The target is a VVA0879 family protein from Ruthenibacterium lactatiformans.

Target sequence: MKYKKIQTEQQWLNEGIAKYGAWIPNWRFKCPCCGRINTAEEFDKVGLDVEDASQFCIGNFKKKTGCNYATMRTISRHNEGCRLIRFDDGRRLAVFDFSD

Starting nanobody, numbered sequentially along the chain: QVQLVESGGGPVEAGGSLRLSCAASGRTDSISNMAWFRQAPGKEREFLSVLYRQFSLASIADSVKGRFTMSRDPAKITVYLQMNGLKPEDTAVYYCAARRRGSGGYSPVPEPYADWGQGTQVTVSS

In silico complex, binder last:
């Protein structure tokens, strides 16, 4: 599978901090399927984990908003619009790209 | 149900350091994030920091940025608040709080947090 970027967790966090600061609700993620910019704040305000904004388009949780794409489902055609994050313990997580 | 137990408070001289601990037990898989708040006498609870479930990044309130850091045990059942450069105005009861998945609301305010510890007193002398 081809990803836009492969990073360690720390590389990814450093990039996010440089772009948005350390307050995660300010972070913005682009759904590769529908193009919607999902913000971590909108997830926080509806009681979802802010980190889910990096893996789920908000349409998984709200009708008529975004789409139902999620990075960690077993079949994904949009990996080229996603990043792969590698953790020190060997775990891997596909996440949305940051918004510009 | 989630039970939270804070420890590590006590008296400290100005300029000193303390590390607070919060051990979580019970249905910890229901937690979406964990946070530290404090409450000085006659004041509302003040947000200090939050640590989100998946990533090793804590968000810290501007009022304590650079002095306080929040972290987690690798086993992820205990969170810490490292407090450096303590000042008399840091005197307060410090609370650990846990927010359940799906609770609604906004993380830097107390209302979404369903589970709270008993609090631990920090007293900073001049």
């Amino acid at each position: 599978m081809k990803y836009k970027k492969i990073q360690t967790e720390q590389q990814w966090l450093n990039e996010g901090i440089a772009k948005y600061g350390a307050w995660i609700p300010n972070w913005r993620f682009k759904c590769p399927c529908c193009g919607r910019i999902n913000t971590a704040e909108e997830f926080d305000k509806v009681g979802l984990d802010v980190e889910d904004a990096s893996q789920f388009c908000i349409g998984n949780f709200k009708k008529k908003t975004g789409c139902n794409y999620a990075t960690m489902r077993t079949i994904s055609r949009h990996n080229e619009g996603c990043r792969l994050i590698r953790f020190d313990d060997g775990r891997r997580l596909a996440v949305f790209d940051f918004s510009d | 149900q989630v039970q939270l137990v804070e420890s590590g408070g006590g008296p400290v001289e100005a300029g000193g350091s303390l590390r607070l601990s919060c051990a979580a037990s019970g249905r910890t898989d229901s937690i979406s994030n964990m946070a530290w708040f404090r409450q000085a006498p006659g004041k509302e609870r003040e947000f200090l920091s939050v640590l989100y479930r998946q990533f090793s990044l804590a968000s810290i309130a501007d009022s304590v940025k650079g002095r306080f850091t929040m972290s987690r045990d690798p086993a992820k059942i205990t969170v810490y608040l490292q407090m450096n450069g303590l000042k008399p105005e840091d005197t307060a009861v410090y609370y650990c709080a846990a927010r359940r998945r799906g609770s609604g609301g906004y993380s830097p305010v107390p209302e979404p947090y369903a589970d709270w510890g008993q609090g631990t007193q920090v007293t900073v002398s001049s």

All structures and outcomes below are computed predictions of the interface, and none is a laboratory measurement.

## Design 1

With R53L/R99H/Y106W, the binder is predicted to bind much less readily than the starting design, the first baseline. The variant has no reliable pose. In the baseline, binder R53 and R99 form salt bridges with target D49 and D44, and binder Y106 rests against target D44 and K45. Removing positive charge opposite these acidic residues is a plausible cause, although the substitutions cannot be separated.

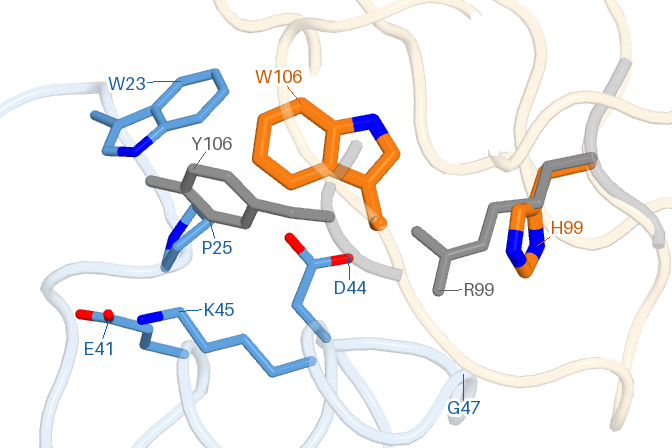
Y106W and R99H are overlaid on the baseline pose near target W23, D44 and K45, with old side chains gray, new ones orange and target residues blue. Only one of the repeated predictions is pictured each time, with dashes for its possible hydrogen bonds; only those that persist from model to model count as bonds in the text.

## Design 2

N33S/F55W/P108D likely favors complex formation by a large margin and becomes the baseline. In CDR2, binder F55 contacts target W12, E51, F87 and L93, whereas W55 lies against the nonpolar group W12, L13, I24, W27 and V50. Binder position 33 makes no stable contact either way, and D108 gives up the proline's contact with target W23.

The pose shifts, bringing binder S32 into a hydrogen bond with target D49 and framework F37 and F47 against target W23 and A22. Greater hydrophobic burial may contribute, but no single substitution can be credited.

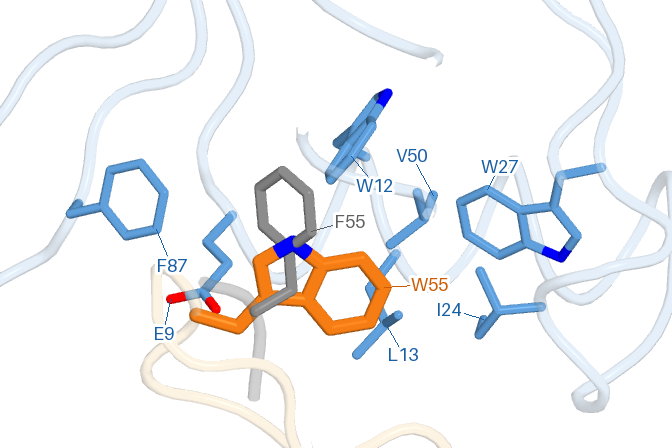
F55W is shown with target W12, L13, I24, W27 and V50.

## Design 3

Variant R53Q/R101I/P110F is predicted to be strongly affinity-lowering, and its placement is uncertain. In the baseline, binder R53 has a backbone hydrogen bond to target E51, and binder P110 only grazes target G47. Binder R101 contacts target L48 and pairs with D52, a salt bridge that isoleucine cannot form. Losing positive charge may again matter.

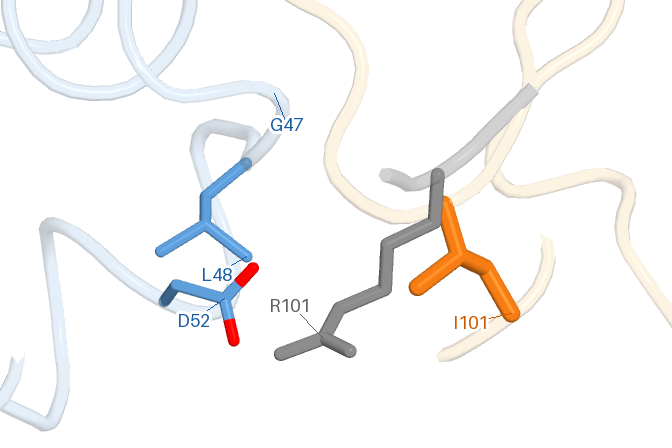
R101I is overlaid on the baseline pose beside target G47, L48 and D52.

## Design 4

The R99Y form performs far worse than the baseline in the prediction, with no dependable binding mode. Binder R99, in CDR3, forms a salt bridge with target D44 and a hydrogen bond to the L48 backbone. Tyrosine lacks the charge, and this single substitution suggests that the current arrangement depends on the arginine.

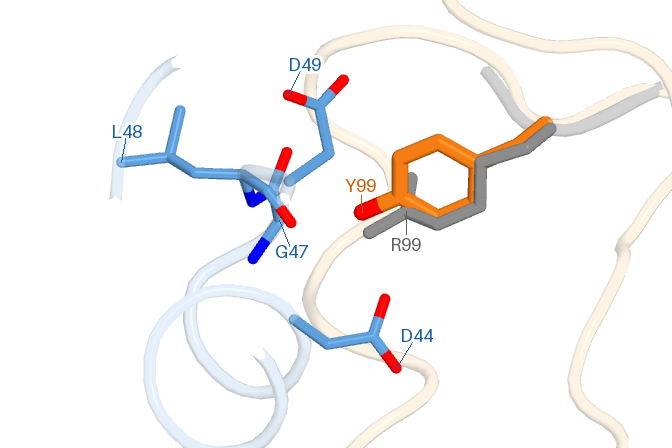
R99Y is overlaid on the baseline pose near target D44, L48 and D49.

## Design 5

Carrying S32E/R99H/Y106W, the binder is expected to bind much less readily, and the model cannot place it with confidence. Glutamate puts a negative charge where binder S32 hydrogen-bonds to target D49, and histidine removes the arginine paired with target D44. Tryptophan replaces binder Y106, which contacts target K45 and V46 and hydrogen-bonds to K62. Any of these could contribute.

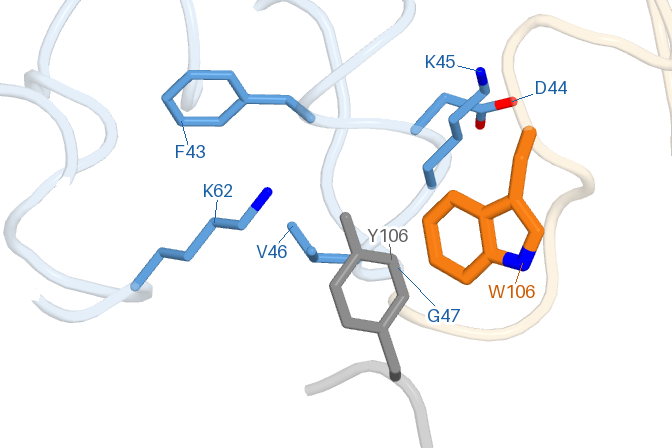
Y106W is overlaid on the baseline pose near target K45, V46 and K62.

## Design 6

W55L/R99Y/V109Y likely favors complex formation and is carried forward. Binder L55 keeps the contact with target W12 and adds F87, leaving L13, I24, W27 and V50. Binder Y99 has no persistent contact, while position 109 moves from target K45 and V46 to W23, an aromatic partner suited to tyrosine. The backbone of binder G105 now hydrogen-bonds to target D44.

Because R99Y alone is strongly unfavorable, the accompanying substitutions appear to support a CDR3 arrangement that no longer needs the arginine.

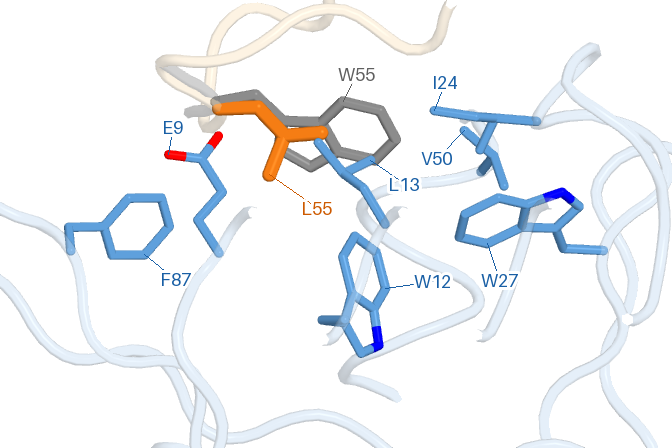
W55L is shown with target W12, L13, I24, W27, V50 and F87.

## Design 7

The reversion Y99R is predicted to lower affinity sharply. Unlike the tyrosine, binder R99 engages target D44, through both a salt bridge and a hydrogen bond to its backbone, and binder R53 pairs with target D49. However, binder S32, F37 and V50 lose their respective contacts with target D49, W23 and I24. The preferred residue at position 99 thus seems to depend on its surroundings, and added salt bridges do not guarantee improvement.

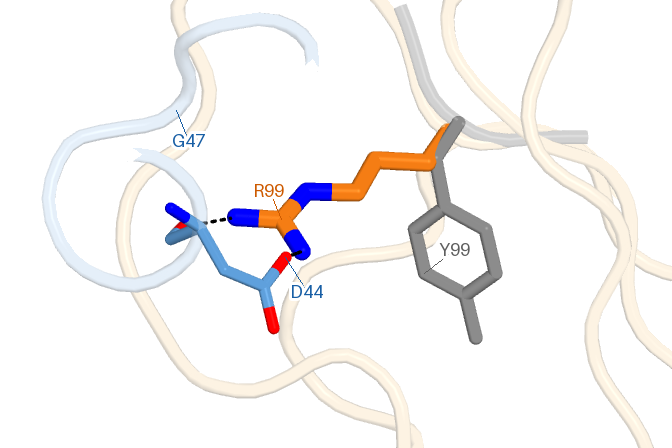
Y99R is shown near target D44 and G47, with the earlier binder overlaid on the new pose.

## Design 8

Against the target, the Q54F form is computed to outperform the baseline and replaces it. Binder Q54 contacts target E51 and hydrogen-bonds to E51, Q55 and R91. F54 retains the backbone hydrogen bond to target R91 and lies against V50, E51 and L93. Covering this partly nonpolar surface with a ring apparently outweighs the lost hydrogen bonds.

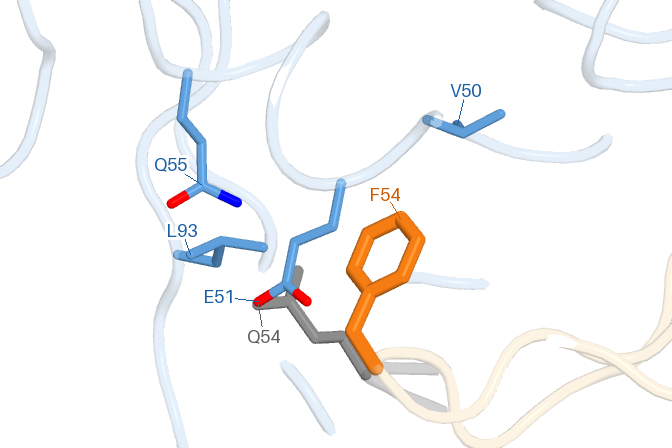
Q54F is shown with target V50, E51, Q55 and L93.

## Design 9

With S32M, the binder is predicted to bind far less readily. Binder S32, in CDR1, sits against target D49 and hydrogen-bonds to it, whereas methionine merely brushes D49 and E51. A small hydroxyl side chain probably suits this acidic spot better than a long nonpolar one.

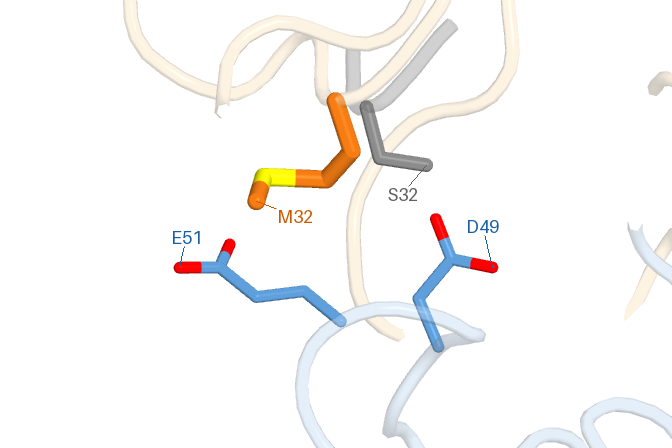
S32M is shown beside target D49 and E51.

## Design 10

S30G likely favors complex formation and joins the baseline. Neither serine nor glycine at this CDR1 position makes a lasting contact with the target, so the contacts do not explain the gain. Greater backbone freedom near binder S32 is one possibility.

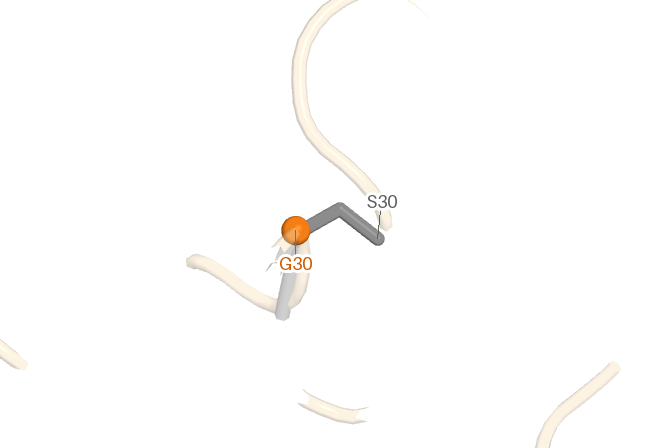
S30G is shown with no target residue close enough to be drawn.

## Design 11

Variant Y52V/G102D/S103A is modelled as strongly affinity-lowering. Binder V52 still contacts target I24 and V50, but the pose shifts. Binder positions 102 and 103 lose their backbone hydrogen bonds to target D44, and D102 bonds to the target G47 backbone instead. Binder Y99, which hydrogen-bonds to D44 in the current baseline, also lets go, as does G104. An aspartate close to target D44 may disrupt this network, although its effect is not isolated.

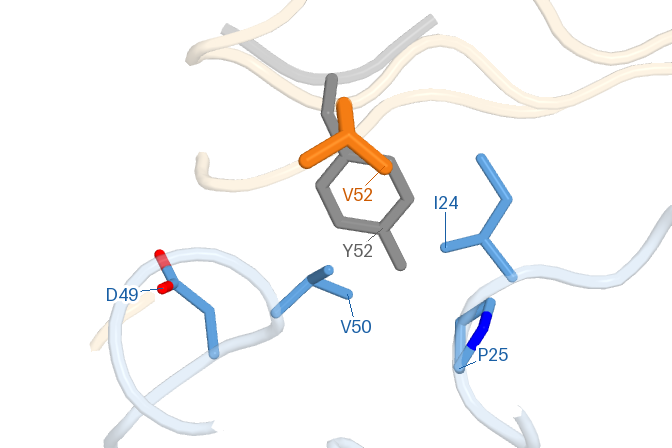
Y52V is shown with target I24, P25, D49 and V50.

## Design 12

The Y52K form is predicted to perform far worse than the baseline. Binder Y52 spans target I24 and V50, while lysine reaches only I24. The pose moves, separating binder S32 from target D49 and binder F54 from target V50. The tyrosine probably fills a nonpolar site and positions its neighbors in a way that a flexible, charged side chain cannot.

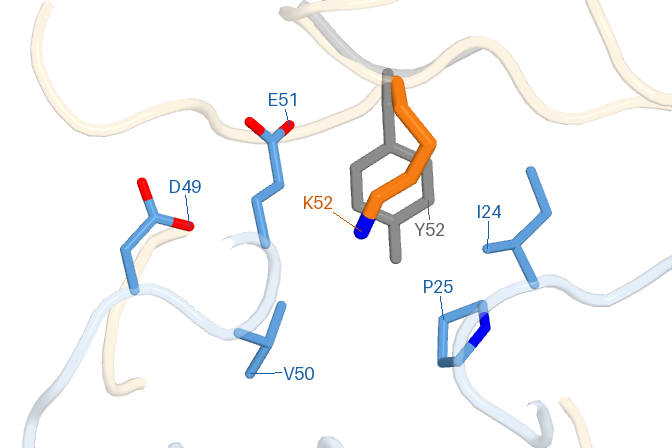
Y52K is shown with target I24, D49, V50 and E51.

## Design 13

Given S56T/Y106W/Y109F, the binder is expected to bind less readily. Binder T56 adds a side-chain hydrogen bond to target E9, and F109 preserves the contact with target W23. In this baseline, binder Y106 contacts target W23, P25, A40, E41, D44 and D49, hydrogen-bonding to D49. W106 loses W23 and D49 and bonds to D44 instead, while binder G105 loses its bond to D44. The narrower reach at position 106 may account for the decline.

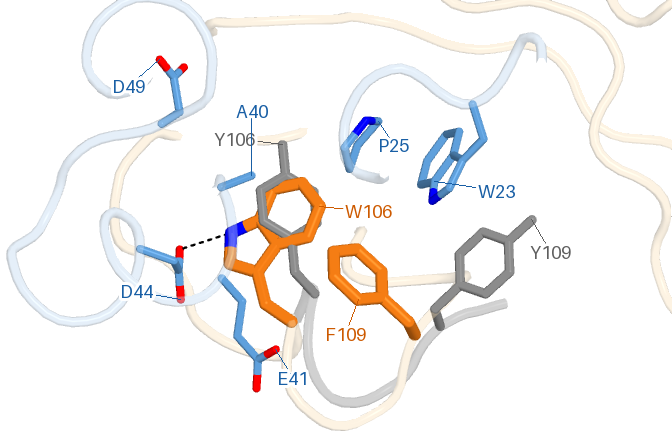
Y106W and Y109F are shown with target W23, P25, A40, E41, D44 and D49.

## Design 14

Y52F/Y99K/Y109V likely disfavors complex formation strongly, and no clear pose emerges. The substitutions remove the hydroxyl of binder Y52 near target I24 and V50, the tyrosine that engages target D44 and D49, and the ring against target W23. Their effects are unresolved, although the result with lysine at position 99 is consistent with Y99R.

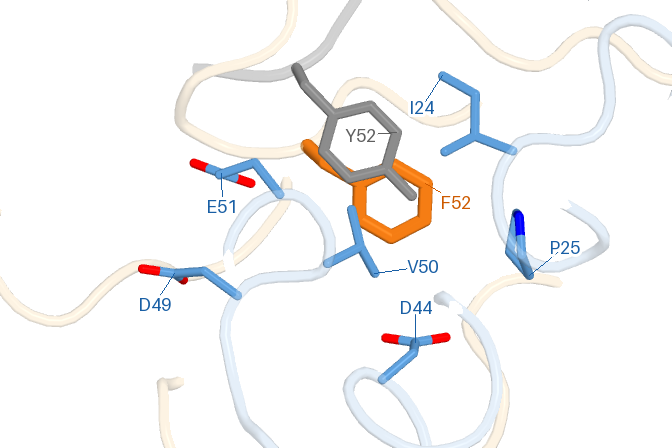
Y52F is overlaid on the baseline pose near target I24, D49 and V50.

## Design 15

Variant Y52L/L57K/G104K is predicted to reduce affinity greatly. Binder L52 keeps target I24 but exchanges V50 for L13. Binder K57 leaves target L13 and forms a salt bridge with D88, while K104 contacts target E41 and loses the backbone hydrogen bond to D44. The pose shifts, breaking the contacts of binder S32 with target D49 and binder F47 with target W23. The new charge pair appears insufficient to offset these losses.

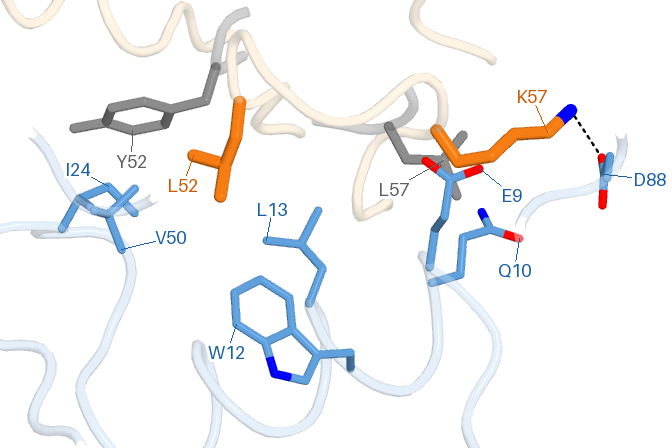
L57K and Y52L are shown with target E9, Q10, L13, I24, V50 and D88.

## Design 16

The F54L/G104K/P112A form falls far below the baseline in the prediction and lacks a well-defined pose. Leucine replaces the ring on target V50, E51 and L93, and alanine replaces the proline against target W23. Lysine adds bulk where the binder G104 backbone bonds to target D44. Both reduced packing and a distorted CDR3 are plausible causes.

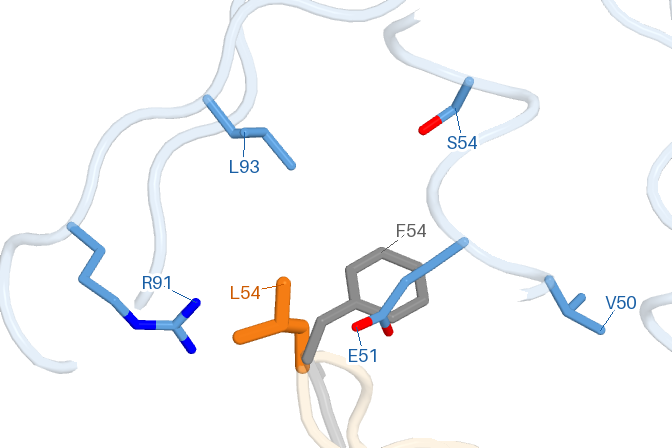
F54L is overlaid on the baseline pose near target V50, E51, R91 and L93.

## Design 17

With F54R/S56G/G104V, the binder is predicted to bind much less readily, and its position is unresolved. Arginine introduces charge at the site on target V50 and L93. Glycine may loosen the backbone where binder S56 bonds to target E9, and valine may restrict the loop at target D44. No individual cause is established.

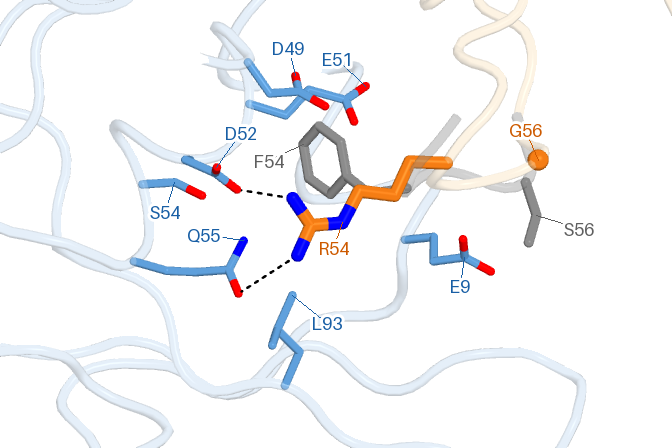
F54R and S56G are overlaid on the baseline pose near target E9, E51, D52 and L93.

## Design 18

L57H/S59L/Y109W likely disfavors complex formation by a wide margin. Binder H57 loses target L13 but hydrogen-bonds to Q10 and D88. Binder L59 contacts target L13, I17 and A22, giving up the serine's hydrogen bond to the A22 backbone and its contact with I24. Binder W109 remains on target W23, but binder F47, V50 and F54 lose target W23, I24 and L93, respectively. The larger side chains may displace this established packing.

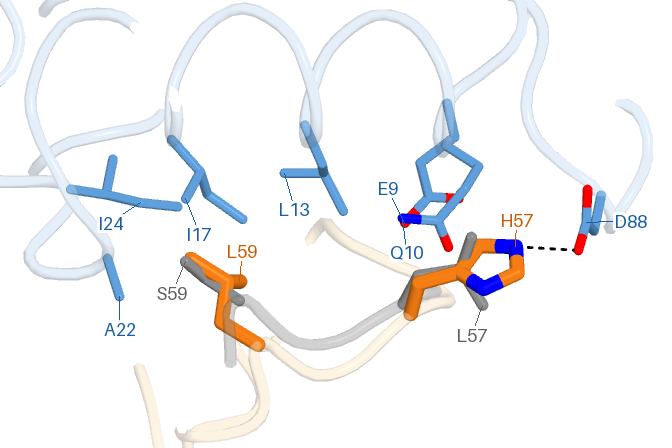
L57H and S59L are shown with target Q10, L13, I17, A22, I24 and D88.

## Final design and target preferences

Design 10 is the best overall and is predicted to bind far better than the starting nanobody, with a confidently modelled interface. It carries S30G/N33S/Q54F/F55L/R99Y/P108D/V109Y.

Final sequence: QVQLVESGGGPVEAGGSLRLSCAASGRTDGISSMAWFRQAPGKEREFLSVLYRFLSLASIADSVKGRFTMSRDPAKITVYLQMNGLKPEDTAVYYCAAYRRGSGGYSDYPEPYADWGQGTQVTVSS

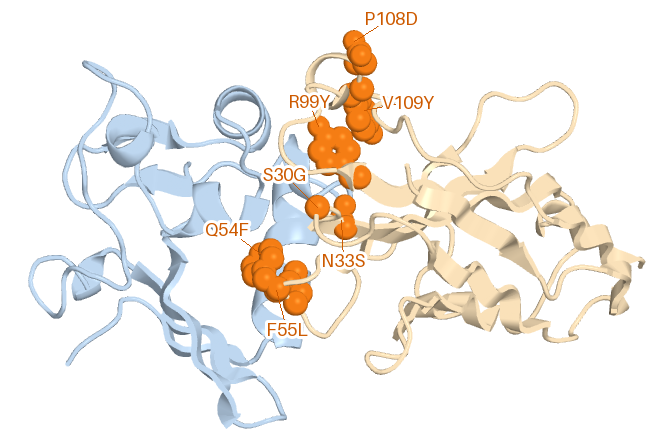
The final complex shows the target in pale blue and the binder in pale orange, with side chains that differ from the start as orange spheres.

The predictions favor aromatic and nonpolar coverage from CDR2. Single substitutions support tyrosine at binder position 52, on target I24 and V50, and phenylalanine at 54, on target V50, E51 and L93. Binder L55 covers target W12 and F87, L57 covers target L13, and F47, Y109, P112 and Y113 surround target W23, although these are not tested individually.

At the target's acidic residues, the predictions favor neutral hydrogen-bond donors. Binder S32 and Y106 engage target D49, while Y99 and the backbone from G102 to G105 engage target D44. Small side chains appear to suit this stretch of CDR3, and glycine is preferred at binder position 30 for reasons the contacts do not reveal.

In the final background, the predictions argue against methionine at 32, lysine at 52 and arginine at 99, and, less directly, against bulk at 104 or tryptophan at 106. Despite the acidic surface, they favor preserving the packing and hydrogen-bond network over adding salt bridges that disturb it.